The target is the PRC barrel domain of ribosome maturation factor RimM from Clostridium botulinum.

Target sequence: EADTHYVVDLVGCMVYDSDNVELGKIFDVISTPSNDVYWIKEPKQLLIPVLKDIVLDINIDNKKIVIKPVRQW

Starting nanobody (numbered sequentially, like the target): QVQLQESGGGLVQPGGSLRLSCAASGRISDDYFSSWFRQAPGKEREFVAVAHFGIGKTFYADSVQGRFTVSRDDAKNTVYLQMNSLKPEDTAVYYCAIVDLPSPDTLNIYWGQGTQVTVSS

Predicted structure:
């Protein structure tokens, strides 16, 4: 429960990669059989599977999420 | 090594319809997202649609909502984009993509090479 993040808290978080490139805000969180997926609609559509090797940090208080750069997925 | 092949593009008059196909040349799991994008000359690539058929989630860009529909033929391992009420503004190269999530911590991403759609009198 301490590691659980509610969708309402994740939607609107700004996502950056570890090179400080701003990717966009989470529009929706999609639950699939294997993983949760963060969906960014703008400025460019991006699906971010919530994998340990991809989602590096989640800071709900600052509305900031850091991911591995897409080119490295 | 999955490859995606788009087909079904062509020249059509305004108000017409086309159905694009995206055929996979290998095995994709039951847990994947299928996406369509398009790129007109001189413009950035634009999101068109995304679907996850297993969970019943589908999203469309505002510009195509109500005119385009994504579907799948499980027997052929093929995803479709039905495009109705086509407008000159829909003219673009259309690309399919698949984000395959076959198991926890596994990700495979596949892209097609694109198919041209031209809507013109």
């Amino acid at each position: 429960e301490a590691d659980t993040h509610y969708v309402v808290d994740l939607v609107g978080c700004m996502v950056y990669d570890s090179d400080n490139v701003e990717l966009g805000k989470i529009f929706d969180v999609i639950s699939t059989p294997s993983n949760d997926v963060y969906w960014i609609k703008e400025p460019k559509q991006l699906l971010i599977p919530v994998l340990k090797d991809i989602v590096l940090d989640i800071n709900i208080d600052n509305k900031k999420i850091v991911i591995k750069p897409v080119r490295q997925w | 090594q999955v490859q995606l092949q788009e087909s079904g593009g062509g020249l059509v008059q305004p108000g017409g319809s086309l159905r694009l196909s995206c055929a996979a040349s290998g095995r994709i799991s039951d847990d994947y997202f299928s996406s369509w994008f398009r790129q007109a000359p001189g413009k950035e690539r634009e999101f068109v649609a995304v679907a996850h058929f297993g969970i019943g989630k589908t999203f469309y860009a505002d510009s195509v909502q109500g005119r385009f529909t994504v579907s799948r033929d499980d027997a052929k391992n093929t995803v479709y984009l039905q495009m109705n009420s086509l407008k000159p503004e829909d003219t673009a190269v259309y690309y399919c993509a698949i984000v395959d999530l076959p198991s926890p911590d596994t990700l495979n991403i596949y892209w097609g090479q694109g198919t041209q759609v031209t809507v013109s009198s």

Every structure and every effect on binding described here comes from computation, not experiment.

## P104→D

The thing to know about P104→D is that it is predicted to weaken the interaction. The binder's P104, in CDR3, only grazes target S34 and N35, yet with aspartate there the complex cannot be modelled reliably. Proline may matter more for shaping the loop than for its contacts. The starting design remains the parent.

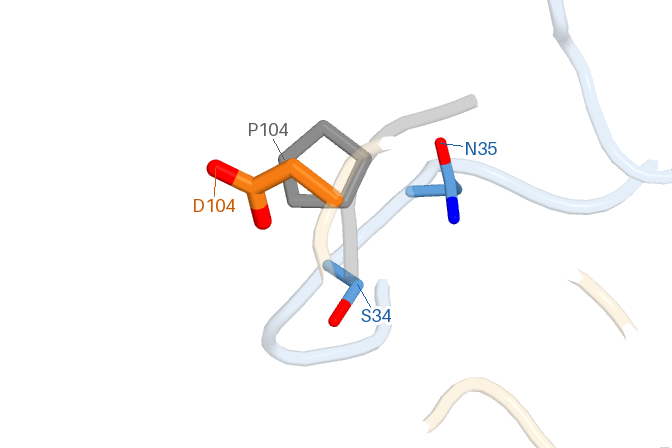
P104→D overlaid on the parent's pose near target S34 and N35, with the old side chain gray, the new one orange and target residues blue. Only one of the repeated predictions is pictured each time, with dashes for its possible hydrogen bonds; the text counts only contacts that most of the models share.

## L101→P

With L101→P, predicted binding suffers badly. This CDR3 leucine rests against target P49 while its backbone hydrogen-bonds to target S34. The candidate has no dependable binding position, perhaps because both contacts rely on leucine's shape and backbone geometry, and proline changes both. Leucine stays.

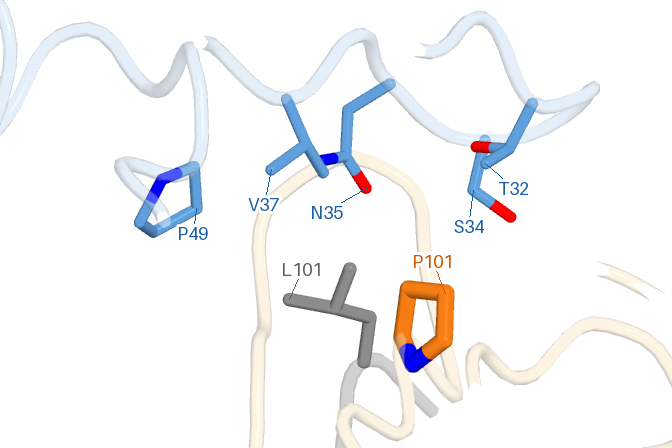
L101→P near target S34, N35 and P49.

## D31→N

The predicted effect of D31→N is that binding gets much stronger. In CDR1, asparagine keeps aspartate's hydrogen bonds to target T32 and S34 and its contact with target P33, though a bond to the S34 backbone goes. Elsewhere, binder I109 gains contact with target W73 and binder H52 leaves target T32.

The contacts alone don't explain so large a gain. Plausibly, a neutral amide fits the same spot without the cost of partly burying a charge. This candidate becomes the parent.

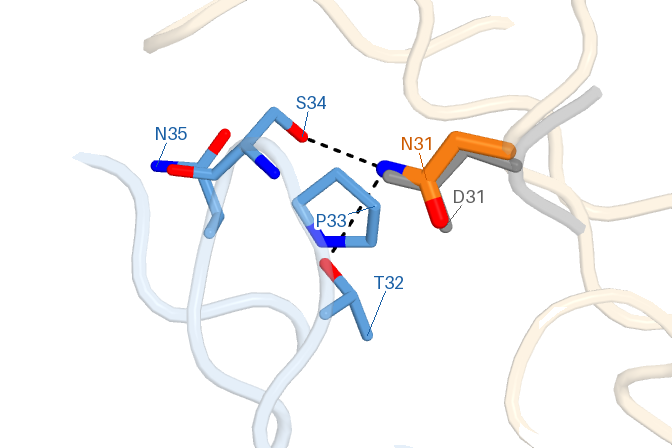
D31→N beside target T32, P33, S34 and N35.

## N31→S

N31→S is predicted to weaken the interaction sharply. The nanobody docks differently, and the serine merely brushes target Q45 and L47, without asparagine's hydrogen bonds to target T32 and S34. Serine is neutral and polar too, but may be too short to hold that loop. The parent is unchanged.

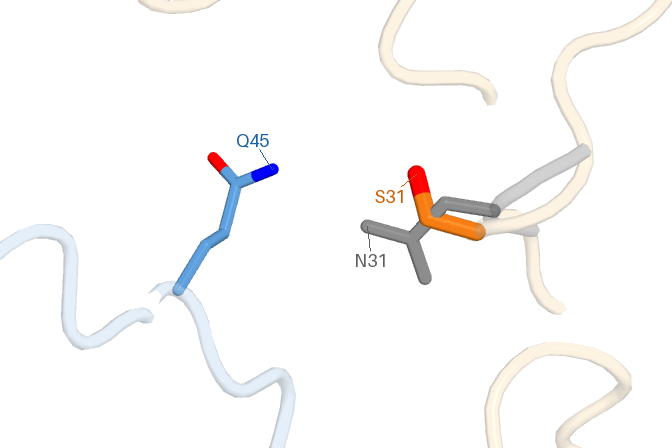
N31→S near target Q45, with the parent overlaid on the new pose.

## N31→R

As for N31→R, modelled binding suffers severely, and no reliable docking emerges. Arginine can donate hydrogen bonds, but it is long and charged, probably a poor match for the spot asparagine occupies against target T32, P33 and S34. The mutation is dropped.

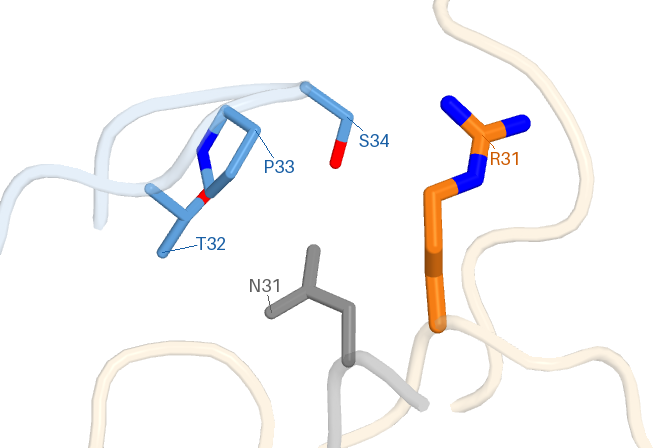
N31→R beside target T32, P33 and S34.

## L107→D

The effect of L107→D is that predicted binding gets much weaker. In the parent, this CDR3 leucine lies against target P49 and W73, while the candidate's placement is uncertain. Those two rings offer a largely nonpolar surface, which would do little to repay a carboxylate for the water it gives up. The parent keeps its leucine.

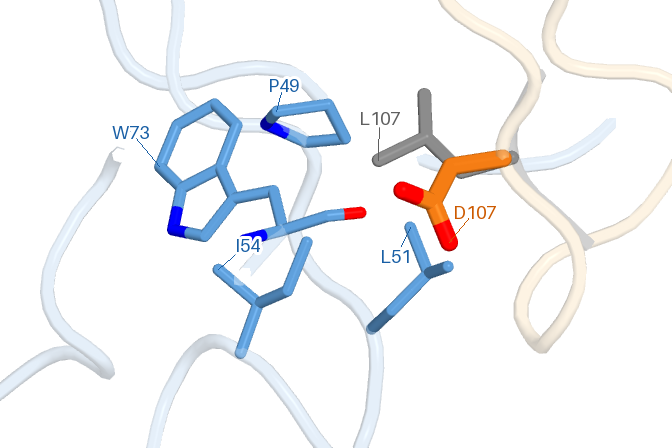
L107→D overlaid on the parent's pose, near target P49, L51, I54 and W73.

## D105→V

D105→V weakens the predicted interaction. The binder's D105, in CDR3, makes a backbone hydrogen bond to target N35. Valine loses it and only skims target L51. Since the bond comes from the main chain, the branched valine may be acting indirectly, by changing how the loop sits. Aspartate stays.

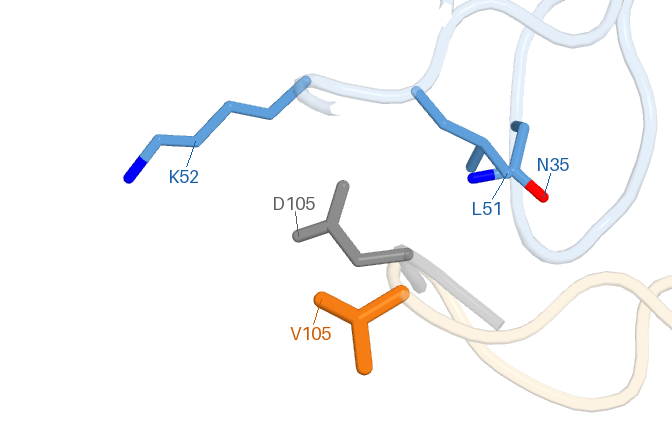
D105→V near target N35, L51 and K52.

## F33→V and L101→Q

When F33→V and L101→Q come together, predicted binding suffers heavily. The parent's F33, in CDR1, nestles among target I30, T32, V37 and L47, and its L101 meets target S34 and P49. The candidate docks another way: the valine touches target W73, and the glutamine lies against target V70 and R71, hydrogen-bonding to their backbone.

These new contacts apparently fail to replace the old ones, though the blame can't be divided between the mutations. Neither is kept.

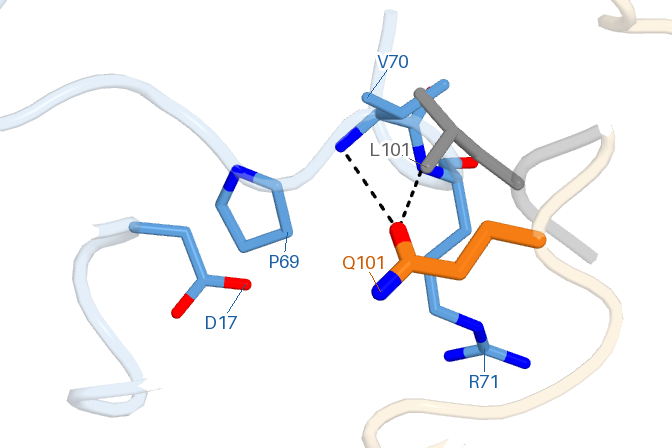
L101→Q near target D17, P69, V70 and R71, with the parent overlaid on the new pose.

## F59→G and L101→E

The effect of pairing F59→G with L101→E is that computed binding gets far weaker, and no convincing complex emerges. Glycine removes the CDR2 ring that leans on target W39, while glutamate puts a charge where leucine met the nonpolar target P49. Either could be costly, and the parent stands.

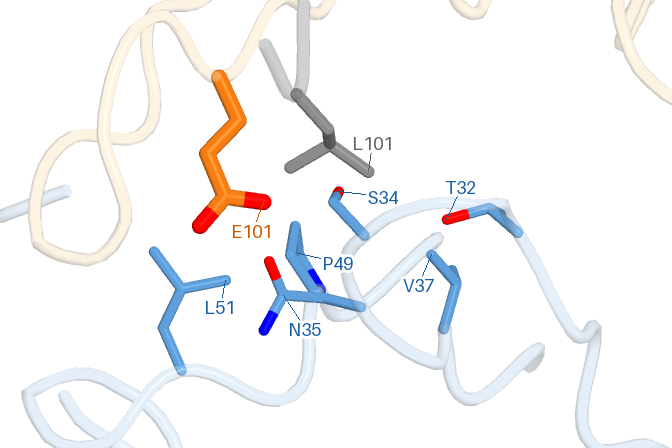
L101→E overlaid on the parent's pose, near target S34, N35 and P49.

## N31→K

The thing about N31→K is that it greatly weakens the modelled interaction. As with arginine, no trustworthy arrangement replaces asparagine's hold on target T32, P33 and S34. Taken together, the residues tried here suggest a need for both neutrality and the right reach. Asparagine remains.

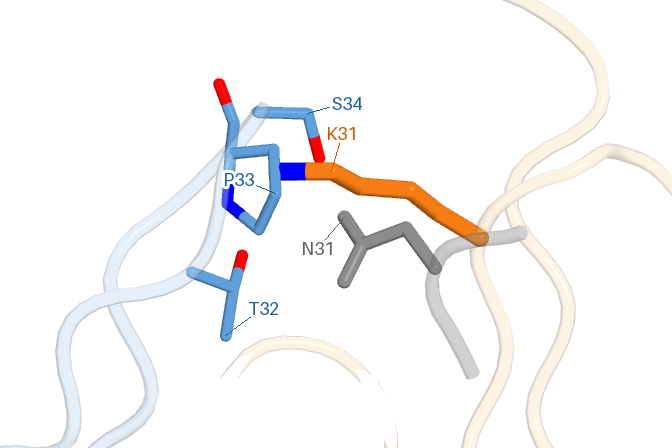
N31→K overlaid on the parent's pose, beside target T32, P33 and S34.

## F33→Y

On the matter of F33→Y, predicted binding suffers greatly. Tyrosine adds only a hydroxyl, yet the nanobody can no longer be placed with confidence. The phenylalanine sits among target I30, T32, V37 and L47, a mostly hydrophobic patch that may offer that hydroxyl neither room nor a partner. Phenylalanine is retained.

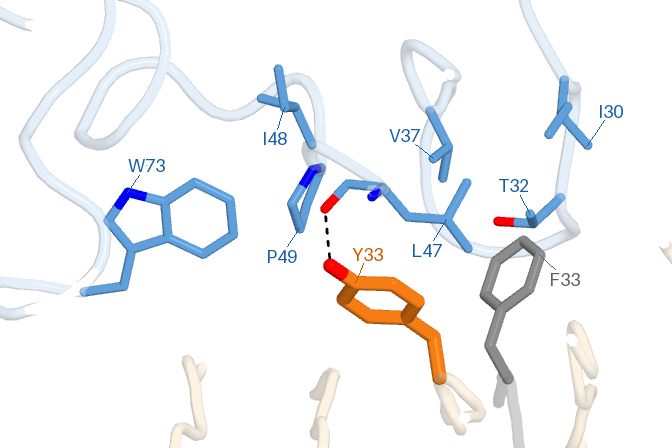
F33→Y among target I30, T32, V37 and L47.

## I55→E

The expected effect of I55→E is that binding gets far weaker. This CDR2 isoleucine makes only glancing contact with target I30, S31 and P33, and glutamate is just as peripheral beside target S31, T32 and P33. Binder V50 gains contact with target W39, while binder I109 loses target W73. Such modest shifts don't account for the drop, although a charge may be unwelcome near this loop. The mutation is discarded.

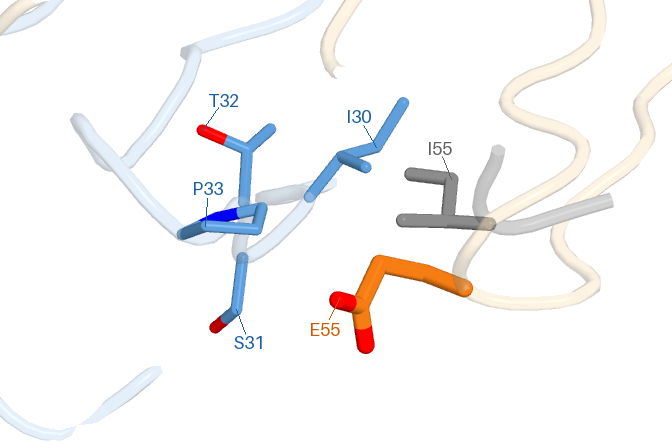
I55→E beside target I30, S31, T32 and P33.

## F59→L

F59→L is predicted to weaken the interaction. Leucine still touches target W39, and binder P104 even gains a backbone hydrogen bond to target N35. The likely difference is in the quality of the contact, since a flat aromatic ring can cover more of a tryptophan than leucine can. The parent keeps F59.

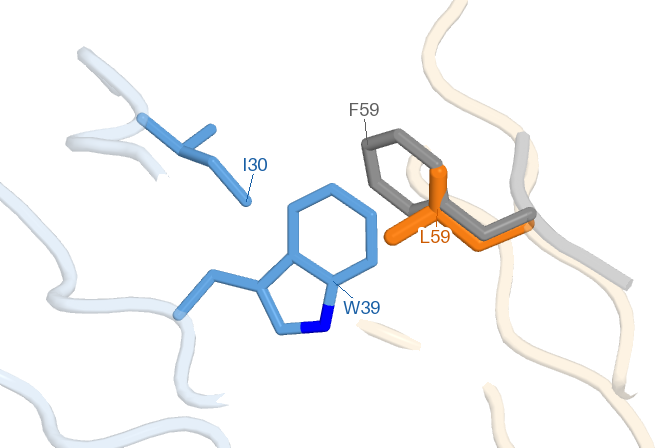
F59→L near target I30 and W39.

## I55→F and L101→I

With I55→F and L101→I combined, modelled binding suffers badly, and the docking becomes uncertain. Both mutations preserve hydrophobicity but alter shape. Phenylalanine adds bulk where isoleucine skirted target I30, S31 and P33, and the new isoleucine branches next to the backbone that bonded to target S34. Either might be responsible, and neither is carried forward.

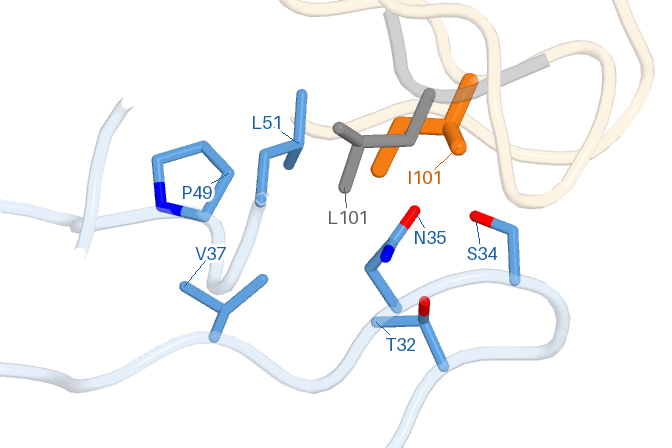
L101→I overlaid on the parent's pose, near target S34, N35 and P49.

## L101→R

The predicted effect of L101→R is that binding gets much weaker, with no settled position on the target. A long, charged side chain seems a poor substitute for leucine between target S34 and P49. Every candidate altering this position has fared far worse, though only proline and arginine were tried alone. L101 stays.

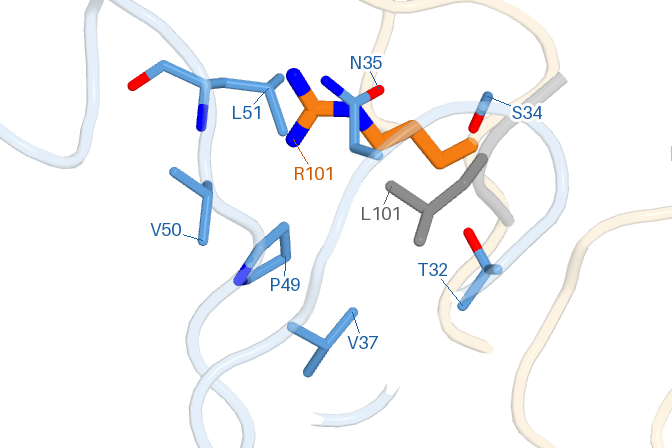
L101→R overlaid on the parent's pose, near target S34, N35, P49 and L51.

## K57→W

The thing to know about K57→W is that it strengthens the predicted interaction. The CDR2 lysine has no consistent contact with the target, whereas tryptophan settles against target I30, W39 and L47. Binder P104 also gains a backbone hydrogen bond to target N35, but that accompanied a loss with F59→L, so the newly covered hydrophobic surface is the likelier explanation. This candidate becomes the parent, carrying N31 and W57.

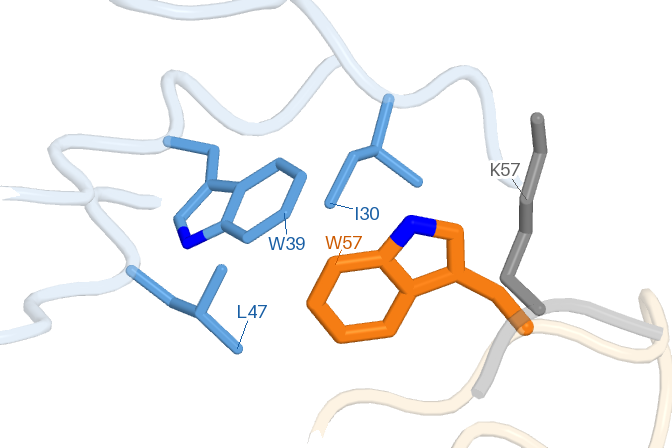
K57→W beside target I30, W39 and L47.

## V99→M and L107→V

With V99→M and L107→V together, predicted binding improves. In CDR3, the parent's V99 hardly reaches target P49, but the longer methionine contacts target L47, P49 and W73. Binder position 107, which in this parent touches target W73, now meets target P49 and L51 instead. The two nonpolar side chains appear to share this surface more effectively, though neither can be credited alone. Both are kept.

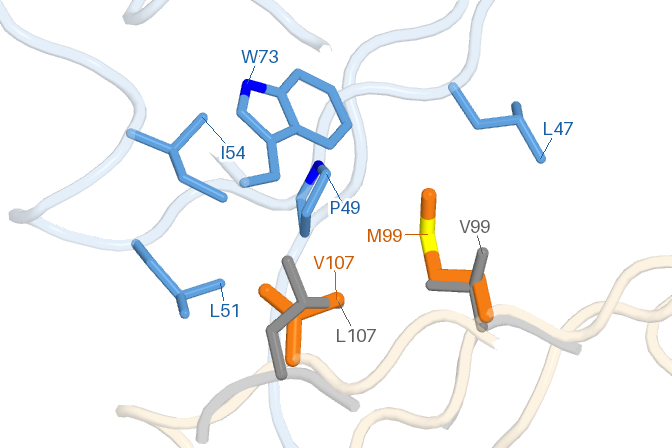
V99→M and L107→V near target L47, P49, L51, I54 and W73.

## What this target wants

The best design carries D31→N, K57→W, V99→M and L107→V. Its interface is modelled with confidence, and it is predicted to bind far better than the starting nanobody.

Final sequence: QVQLQESGGGLVQPGGSLRLSCAASGRISDNYFSSWFRQAPGKEREFVAVAHFGIGWTFYADSVQGRFTVSRDDAKNTVYLQMNSLKPEDTAVYYCAIMDLPSPDTVNIYWGQGTQVTVSS

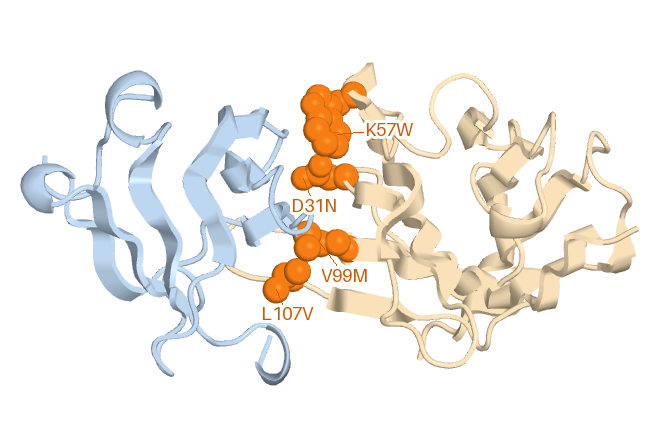
The final complex, with the target pale blue, the binder pale orange and the side chains that differ from the start as orange spheres.

The predictions favor broad, well-fitted nonpolar coverage. Target I30, V37, W39 and L47 suit aromatic side chains, supplied by binder F33, W57 and F59. The stretch around target P49, L51 and W73 suits aliphatic ones, supplied by binder M99, L101, V107 and I109.

At the target's loop from T32 to N35, they favor a neutral amide at binder position 31, along with backbone hydrogen bonds from CDR3, where L101, P104 and D105 are best left alone. The final model also has binder E44 in a salt bridge with target K44 and binder F47 against target Q45, though neither was varied.

The things to avoid, by these predictions, are charges at binder positions 31, 55, 101 and 107, and casual swaps of well-fitted side chains: even tyrosine at 33 or leucine at 59 is expected to cost binding.